Researcher: An aspartate in a loop, just after a pair of glycines, marks this site on a bacterial DUF3303 domain-containing protein. The binder is an antibody Fv.

The target sequence is: MLFKISYSIKEELIHVTQTQFAGGDEKWYGMKLIGRWHEPSSTGFMVVETDDYQAVMKYCQQWNRTCHLEVTPVGTDADAAATLSETLQP

The starting design is: VH: EVQLQQSGPGLVKPSQTLSLTCAISGDSITGGFQNYNWIRQSPSRGLEWLGRTFPLFEGVNDYAVSVKSRITINPDTSKNQFSLQLNSVTPEDTAVYYCARRLVRVTQTTKTPFFDVWGQGTMVTVSS VL: QAVVTQPASVSGSPGQSITISCTGTSSDDGDLEYVSWYQQHPGKAPKLIIYEVSKRPSGISYRFSGSKSGNTASLTISGLQAEDEANYYCSSSASPRSFGGGTKVTVL

A model of the two together, with the target as the first chain:
């Protein structure tokens, strides 16, 4: 499954969060990073792939003291096509 | 070529402060995402990470719990160096001390740290 | 406590291949992610020989290779030579504290 993880750095913790990110000691808990994008306002998002939702929860625990995080399941064009094929009647 | 050169005394008396310096040549200490580390080695403990400094990010350091109350690591960006001070030493602090750069290699889908360059080591003996 | 475990020693004859394992512990911090390997001769500093599981820095012999399967990484030394006698350490990208206990390689 694919998950979008959006982050917003808590204003008072920008330096601490940037240092944590710069250290590179990030744990993925078996998730695969599809891509990560950083926005100019101390926010950003990533897309990860995993079949283990507990891995998503553990990943978020690394950052939840310094960031607000939002997790949203997402689908691809193939997922949308399969959904339409199953829900549209001939 | 990036090199790390250590200096400092090899004999320290109990209760005194151990003080070492690591000089970087071939690159700036403030370059990129790299961070600068002190690691010590003894026969009984193997390789033991003590802490690191992030010279680009003033005032932020990361120390091992075991030495946190006694350790200070400071960058000196004007000299392209960083230092170790370990207060109140005992014979258990006897070890070879290394400085090391932890380089963070970045790609589109990965961000991977490793210790790419090490100093030559300094044998520090704590005894009366 | 160790984040990763290694065998205490491995031995081989000149020209043989040997393999050193590095296994993450069962703790949450024991996830290997990416692995780096360091060679240390007596009286010398550690030297990076493998990063990102299988990549060699410039100047490192092709006789050194790395792989990972599950939470176990392996360093293989092919064509074993006397100068390969050293201690070998693994470390995880997940933590700067993740050094294994080291493996002494003896060339018989």
């Amino acid at each position: 499954m694919l998950f979008k993880i959006s982050y917003s750095i808590k204003e008072e913790l920008i330096h601490v969060t940037q240092t944590q990110f710069a250290g590179g000691d990030e744990k993925w808990y078996g998730m695969k990073l599809i891509g990560r994008w950083h926005e100019p306002s101390s926010t950003g998002f990533m897309v990860v792939e995993t079949d283990d939702y507990q891995a998503v929860m553990k990943y978020c625990q690394q950052w939840n003291r310094t960031c607000h995080l939002e997790v949203t399941p997402v689908g691809t064009d193939a997922d949308a096509a399969a959904t339409l094929s199953e829900t549209l009647q001939p | 070529e990036v090199q790390l050169q250590q200096s400092g005394p090899g004999l320290v008396k109990p209760s005194q402060t151990l003080s070492l310096t690591c000089a970087i040549s071939g690159d700036s200490i403030t370059g990129g995402f790299q961070n600068y580390n002190w690691i010590r080695q003894s026969p009984s403990r193997g390789l033991e990470w003590l802490g690191r400094t992030f010279p680009l990010f003033e005032g932020v350091n990361d120390y091992a719990v075991s030495v946190k109350s006694r350790i200070t690591i400071n960058p000196d960006t004007s000299k392209n160096q960083f230092s170790l001070q370990l207060n109140s030493v005992t014979p258990e602090d006897t070890a070879v001390y290394y400085c090391a750069r932890r380089l963070v290699r970045v790609t589109q889908t990965t961000k991977t740290p490793f210790f790419d360059v090490w100093g030559q080591g300094t044998m520090v003996t704590v005894s009366s | 406590q160790a984040v990763v475990t290694q065998p205490a020693s491995v031995s081989g004859s000149p020209g043989q291949s040997i393999t050193i394992s590095c296994t993450g512990t069962s703790s949450d911090d024991g996830d290997l992610e990416y692995v780096s390997w360091y060679q240390q001769h007596p009286g010398k500093a550690p030297k990076l020989i493998i990063y990102e599981v299988s990549k060699r820095p410039s100047g490192i012999s092709y006789r050194f290779s790395g792989s990972k399967s599950g939470n176990t990484a392996s360093l293989t030394i092919s064509g074993l030579q006397a100068e390969d006698e050293a201690n070998y350490y693994c470390s995880s990208s997940a933590s700067p504290r993740s050094f294994g206990g080291g493996t002494k390689v003896t060339v018989l």

Modeller: Every structure and binding effect discussed here is computed, and none is measured. Numbering is sequential along each chain, with H: and L: marking the binder's heavy and light chains and target residues left unprefixed. The aspartate is Asp25, which starts out in salt bridges with H:Arg52 and H:Arg102.

Researcher: What does H:Phe33→Trp do in CDR-H1?

Modeller: Predicted binding is essentially unchanged, so the starting design remains the running best. Either ring rests against Phe21 and Ala22 on the target helix. Contacts elsewhere are traded, but the larger indole finds no new partner, which may be why its extra surface adds nothing.

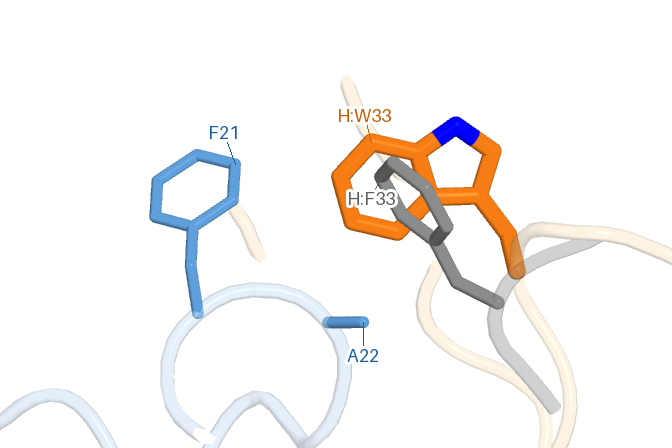
H:Phe33→Trp is shown beside Phe21 and Ala22, with the old side chain gray, the new one orange and target residues blue. Each close-up shows one of several predicted models, with close polar atoms joined by dashes; the text follows the consensus of the predictions, so the two can differ.

Researcher: And L:Pro96→His in CDR-L3?

Modeller: The prediction stays about level, and proline is kept. Proline lies against Asp25, while histidine keeps that contact and adds hydrogen bonds to it. Polar groups must give up water to pair with each other, so the new bonds may bring little net benefit.

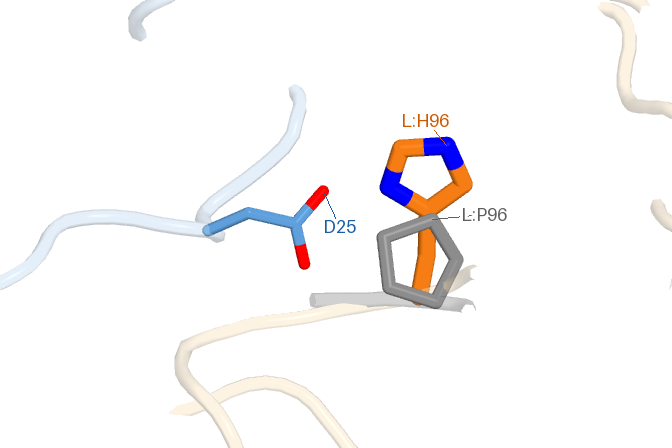
L:Pro96→His is shown with Asp25.

Researcher: How does L:Glu33→Phe fare in CDR-L1?

Modeller: It gives a predicted loss and is dropped. The glutamate lies along Lys27 and Trp28 and hydrogen-bonds to the backbone of Trp28 and Tyr29. With phenylalanine, the binder cannot be placed reliably. A plausible reading is that this stretch of backbone needs a polar partner, which a phenyl ring cannot supply.

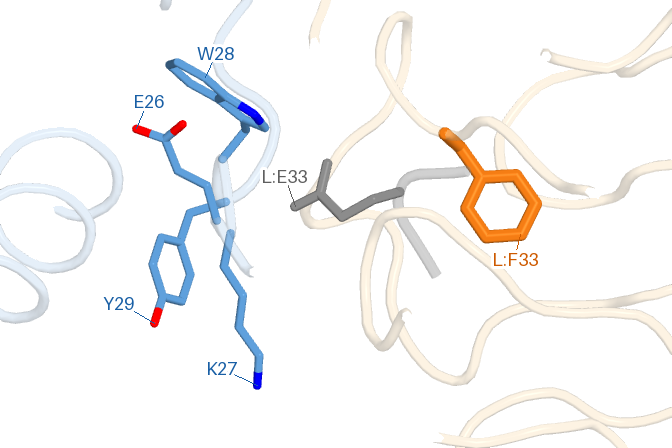
L:Glu33→Phe is shown with Glu26, Lys27, Trp28 and Tyr29.

Researcher: What about H:Phe54→Ile in CDR-H2?

Modeller: This variant is predicted to bind more tightly and becomes the running best. Phenylalanine presses on Thr19 and Gly23, whereas isoleucine only grazes them and Ala22. Meanwhile H:Arg52 gains packing against Gly23. Perhaps the smaller side chain lets its neighbors settle around the end of the helix.

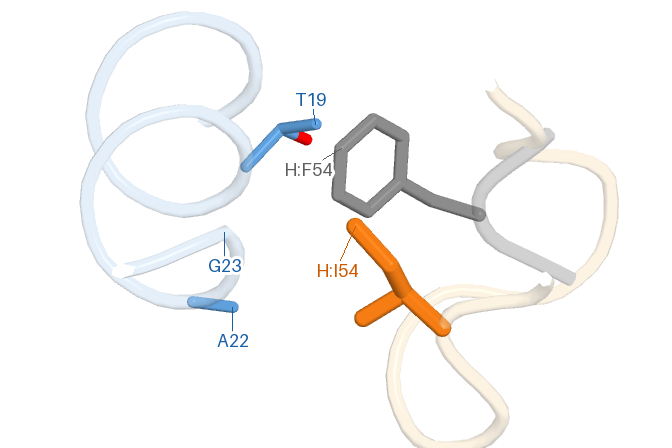
H:Phe54→Ile is shown with Thr19, Ala22 and Gly23.

Researcher: What comes of H:Asn35→Val + H:Val104→Ile + H:Lys111→Tyr + L:Ala94→Asp?

Modeller: The modelled interface deteriorates sharply, and none is kept. In the running best, H:Asn35 hydrogen-bonds to the Ala22 backbone, H:Val104 covers Gly24, H:Lys111 meets Trp28 and Leu33, and L:Ala94 brushes Lys27. The variant has no dependable binding geometry. A lost hydrogen bond or crowding could be responsible, but no substitution can be singled out.

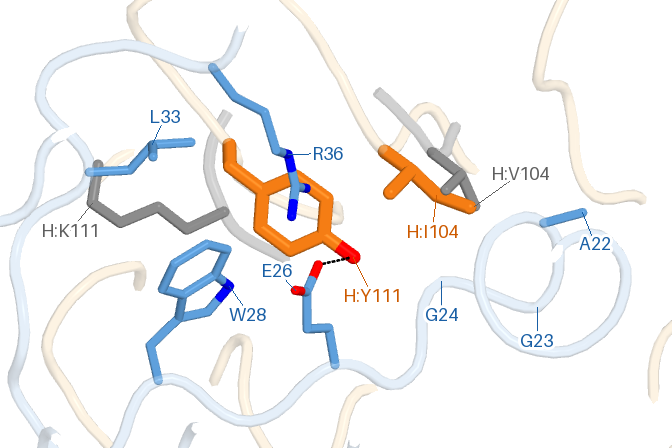
H:Lys111→Tyr + H:Val104→Ile are shown with target residues including Gly24, Trp28 and Leu33.

Researcher: And H:Gln108→Leu in CDR-H3?

Modeller: That is computed to be unfavorable, so glutamine stays. Its amide hydrogen-bonds to the backbone of Arg36, on a target strand. Leucine's side chain cannot do that, but the variant's placement is uncertain, and the missing bond may not be the whole explanation.

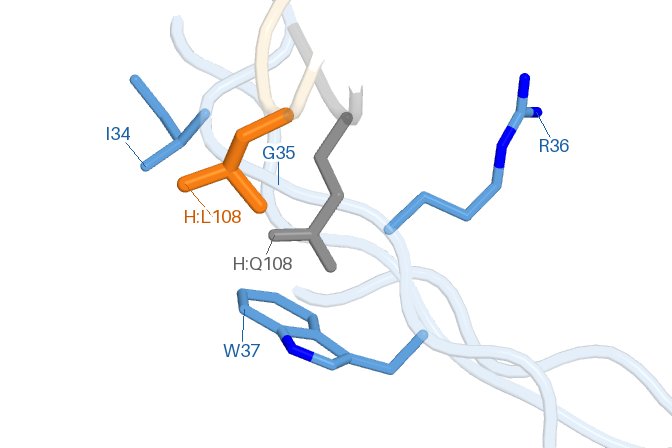
H:Gln108→Leu is shown with Ile34, Gly35, Arg36 and Trp37.

Researcher: How about H:Asn35→Ile + H:Phe57→Ile + L:Tyr34→Gln + L:Arg97→Met?

Modeller: The combination is predicted to bind more weakly and is set aside. It removes the amide that bonds to the Ala22 backbone, the H:Phe57 ring against Gln18 and Ala22, the L:Tyr34 ring against Trp28, and the L:Arg97 charge paired with Asp25. No clear bound arrangement emerges, and any of these removals might matter.

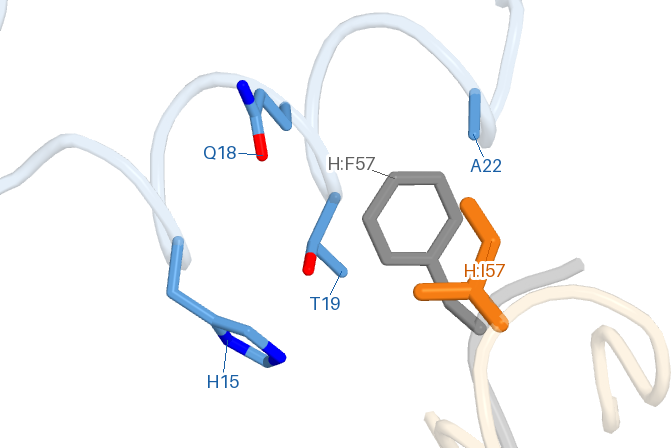
H:Phe57→Ile is shown with His15, Gln18, Thr19 and Ala22.

Researcher: What happens with H:Val60→Ser in CDR-H2?

Modeller: The modelled interface improves, making this the running best. Valine sits against Thr19, which serine hardly reaches. H:Ile54 now packs against Ala22 and the H:Glu58 backbone bonds to His15, although H:Arg52 loses its hold on Gly23 and Asp25. The benefit may come from the loop resettling rather than from serine's own contact.

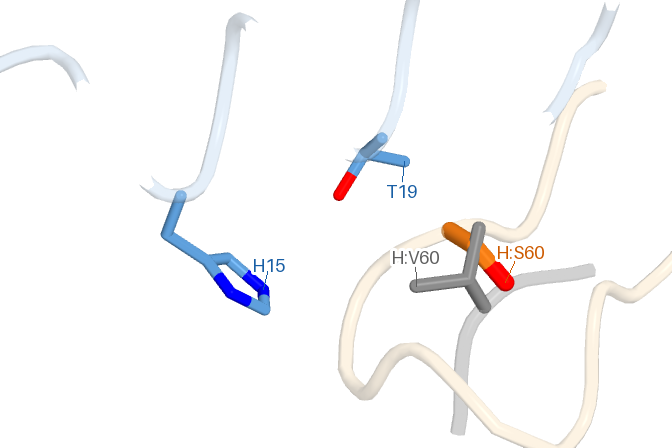
H:Val60→Ser is shown with His15 and Thr19.

Researcher: What does H:Lys111→Leu do in CDR-H3?

Modeller: It makes no appreciable predicted difference and is not adopted at this step. Lysine lies against Trp28 and Leu33, with a backbone hydrogen bond to Trp28, while leucine takes up a hydrophobic contact with Phe21. L:Asp28 gains a salt bridge to Lys58, but H:Asn35 and H:Gln108 lose their bonds to the target backbone. These changes may cancel.

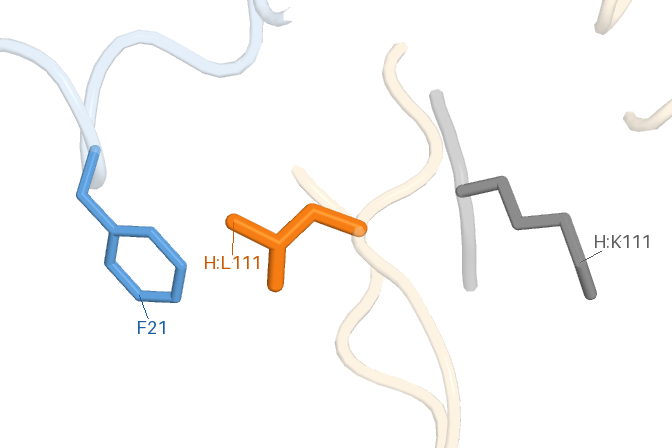
H:Lys111→Leu is shown with Phe21, with the old binder laid onto the new pose.

Researcher: And H:Lys111→Leu + L:Asp31→Tyr + L:Ala94→Gly + L:Arg97→Ser?

Modeller: Together they bring a predicted gain, and all are carried forward. The binder shifts, with H:Leu111 again on Phe21. In CDR-L1, L:Tyr31 covers Tyr29 and Gly30, where aspartate only skimmed Gly30. In CDR-L3, L:Gly94 gives up a backbone bond to Lys27, and L:Ser97 leaves Asp25, which pairs with H:Arg52 again. Since leucine alone is neutral, the light-chain substitutions probably contribute, though their shares are unknown.

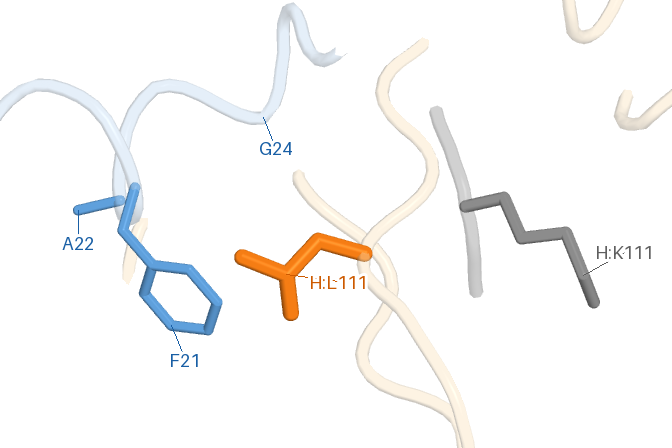
H:Lys111→Leu is shown with Phe21, Ala22 and Gly24, with the old binder laid onto the new pose.

Researcher: What follows from H:Ser60→Val + L:Tyr31→Asp + L:Gly94→Ala?

Modeller: These reversions give a predicted loss, so the running best stands. Valine regains Thr19 and alanine leans on Lys27, while aspartate replaces the ring's packing on Tyr29 and Gly30 with a hydrogen bond to the Tyr29 backbone. Losing that broad aromatic contact may be costly, but this step does not isolate it.

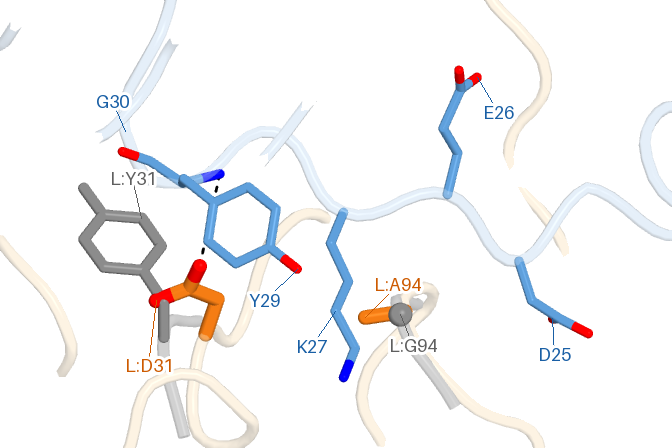
L:Tyr31→Asp + L:Gly94→Ala are shown with target residues including Lys27, Tyr29 and Gly30.

Researcher: How does H:Thr109→Ala + H:Pro113→Gly + L:Tyr31→Phe turn out?

Modeller: It is computed to be strongly unfavorable and is discarded. Position H:109 stays at the fringe, glycine loses most of proline's contact with Gly24, and phenylalanine fails to hold Tyr29 and Gly30. L:Glu33 also loses its bond to Tyr29, although H:Arg102 gains bonds to the Gly23 and Gly24 backbone. A looser CDR-H3 or the missing tyrosine hydroxyl could each contribute.

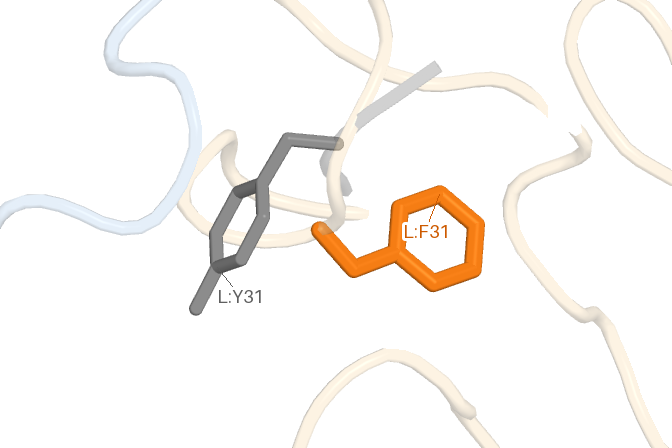
L:Tyr31→Phe is shown with the old binder laid onto the new pose and no target residue close enough to draw.

Researcher: What about H:Arg102→Ala + H:Thr109→Lys + H:Thr110→Lys + H:Leu111→Phe, all in CDR-H3?

Modeller: A large predicted loss leaves the running best unchanged. Alanine cannot keep the salt bridge to Asp25, lysines replace threonines lying loosely near Leu33 and Arg36, and a ring replaces the leucine on Phe21. Repulsion from Arg36 might compound the lost charge pair, but the variant's position is too uncertain to tell.

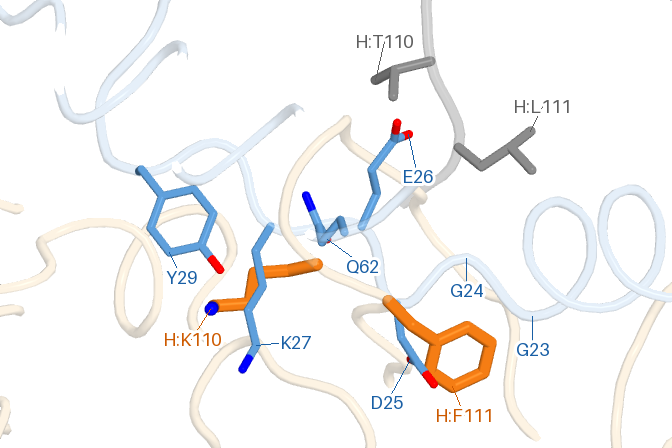
H:Leu111→Phe + H:Thr110→Lys are shown with target residues including Gly24, Asp25 and Glu26, with the variant laid onto the earlier design's pose.

Researcher: And H:Gln108→Thr?

Modeller: The variant is predicted to bind far more weakly, so glutamine is retained. Neither residue touches the target steadily in this background, and L:Asp28 even gains a salt bridge to Lys58. The contacts do not explain this result.

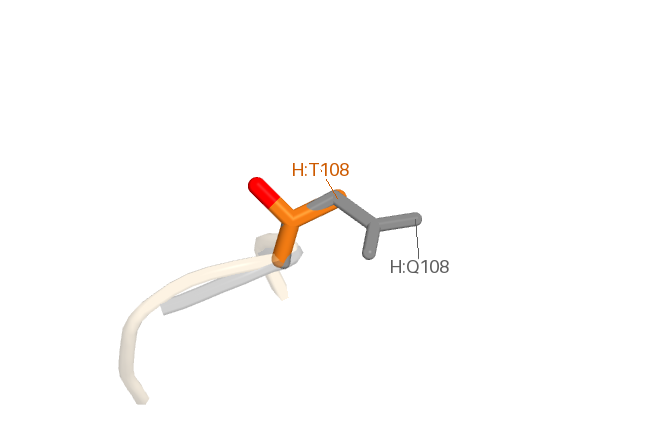
H:Gln108→Thr is shown with no target residue close enough to draw.

Researcher: What is the effect of H:Thr110→Trp + H:Pro113→Asn + L:Gly94→Tyr?

Modeller: The modelled interface deteriorates greatly, and the set is dropped. Large rings replace a threonine and a glycine that lightly touch the target loop around Glu26, and the proline on Gly24 is gone. No trustworthy complex results, so crowding and lost loop rigidity are only possible causes.

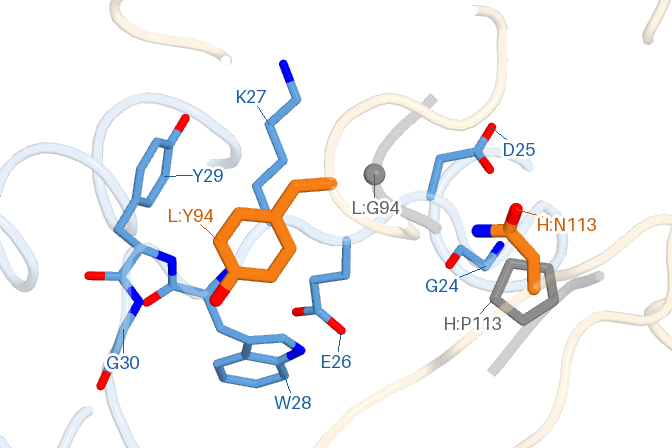
L:Gly94→Tyr + H:Pro113→Asn are shown with the target loop from Gly24 to Gly30, with the variant laid onto the earlier design's pose.

Researcher: How does H:Tyr36→Trp + H:Ser60→Val + H:Thr109→Ser fare?

Modeller: It is computed to be favorable and becomes the running best. Position H:36 in CDR-H1 has no lasting target contact either way, and H:109 remains peripheral. Valine now reaches Val16 as well as Thr19. H:Ile54 and the H:Leu56 backbone also engage Thr19, and H:Asn35 bonds to the Gly23 backbone, while H:Phe57 leaves Thr19 and Ala22. Serine is preferred at H:60 in an earlier background, so valine's worth probably depends on its surroundings, and it cannot take sole credit.

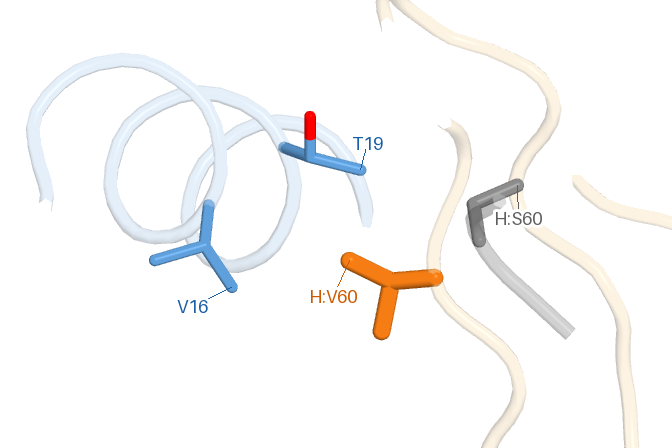
H:Ser60→Val is shown with Val16 and Thr19.

Researcher: What does H:Leu56→Trp do in CDR-H2?

Modeller: It yields a predicted loss, and leucine stays. Leucine rests on Thr19 and bonds to it through the backbone, whereas tryptophan moves to Ala22. H:Phe57 regains Thr19, but H:Val60 loses Val16. The bulky indole seems to disturb the loop's fit along the helix.

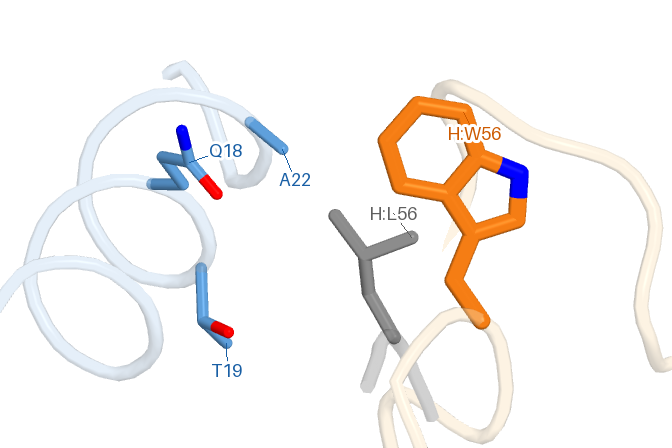
H:Leu56→Trp is shown with Gln18, Thr19 and Ala22.

Researcher: Which design is best overall?

Modeller: The one carrying H:Tyr36→Trp + H:Phe54→Ile + H:Thr109→Ser + H:Lys111→Leu + L:Asp31→Tyr + L:Ala94→Gly + L:Arg97→Ser. It shows a large predicted gain over the start, and its interface is modelled with confidence.

Its sequence is: VH: EVQLQQSGPGLVKPSQTLSLTCAISGDSITGGFQNWNWIRQSPSRGLEWLGRTIPLFEGVNDYAVSVKSRITINPDTSKNQFSLQLNSVTPEDTAVYYCARRLVRVTQSTLTPFFDVWGQGTMVTVSS VL: QAVVTQPASVSGSPGQSITISCTGTSSDDGYLEYVSWYQQHPGKAPKLIIYEVSKRPSGISYRFSGSKSGNTASLTISGLQAEDEANYYCSSSGSPSSFGGGTKVTVL

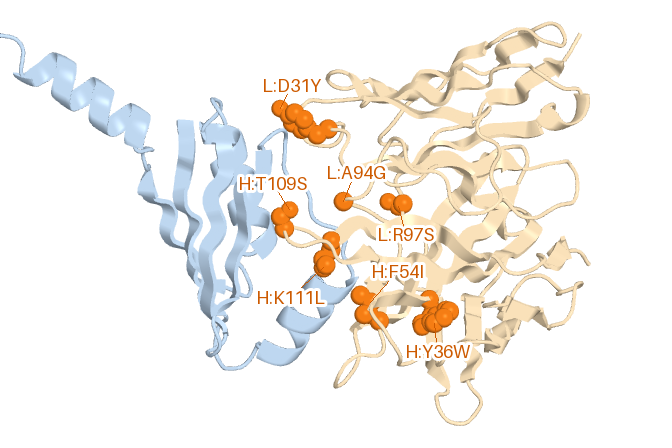
The whole final complex is shown with the target pale blue, the binder pale orange and side chains that differ from the start as orange spheres.

Researcher: So what does this target want from a binder?

Modeller: Along the helix from His15 to Ala22, the predictions favor aliphatic side chains at H:54 and H:56 around Thr19, with the H:Phe33 and H:Phe57 rings nearby and valine or serine at H:60 depending on context. At the center, H:Arg52 and H:Arg102 supply positive charge for Asp25. H:Val104, H:Leu111 and H:Pro113 lay nonpolar surface over Gly24, with the leucine also reaching Phe21.

On the light chain, the favored design pairs L:Asp28 with Lys58 and L:Asp29 with Lys27, and offers L:Glu33 to the backbone of Trp28 and Tyr29. Tyrosine at L:31 and glycine at L:94 suit the same target loop, though their support comes only from combined substitutions.

The predictions argue against phenylalanine at L:33, tryptophan at H:56, and leucine or threonine in place of H:Gln108, even though that glutamine lacks a steady contact in the best design. More tentatively, they disfavor combinations that remove H:Asn35, H:Arg102 or H:Pro113.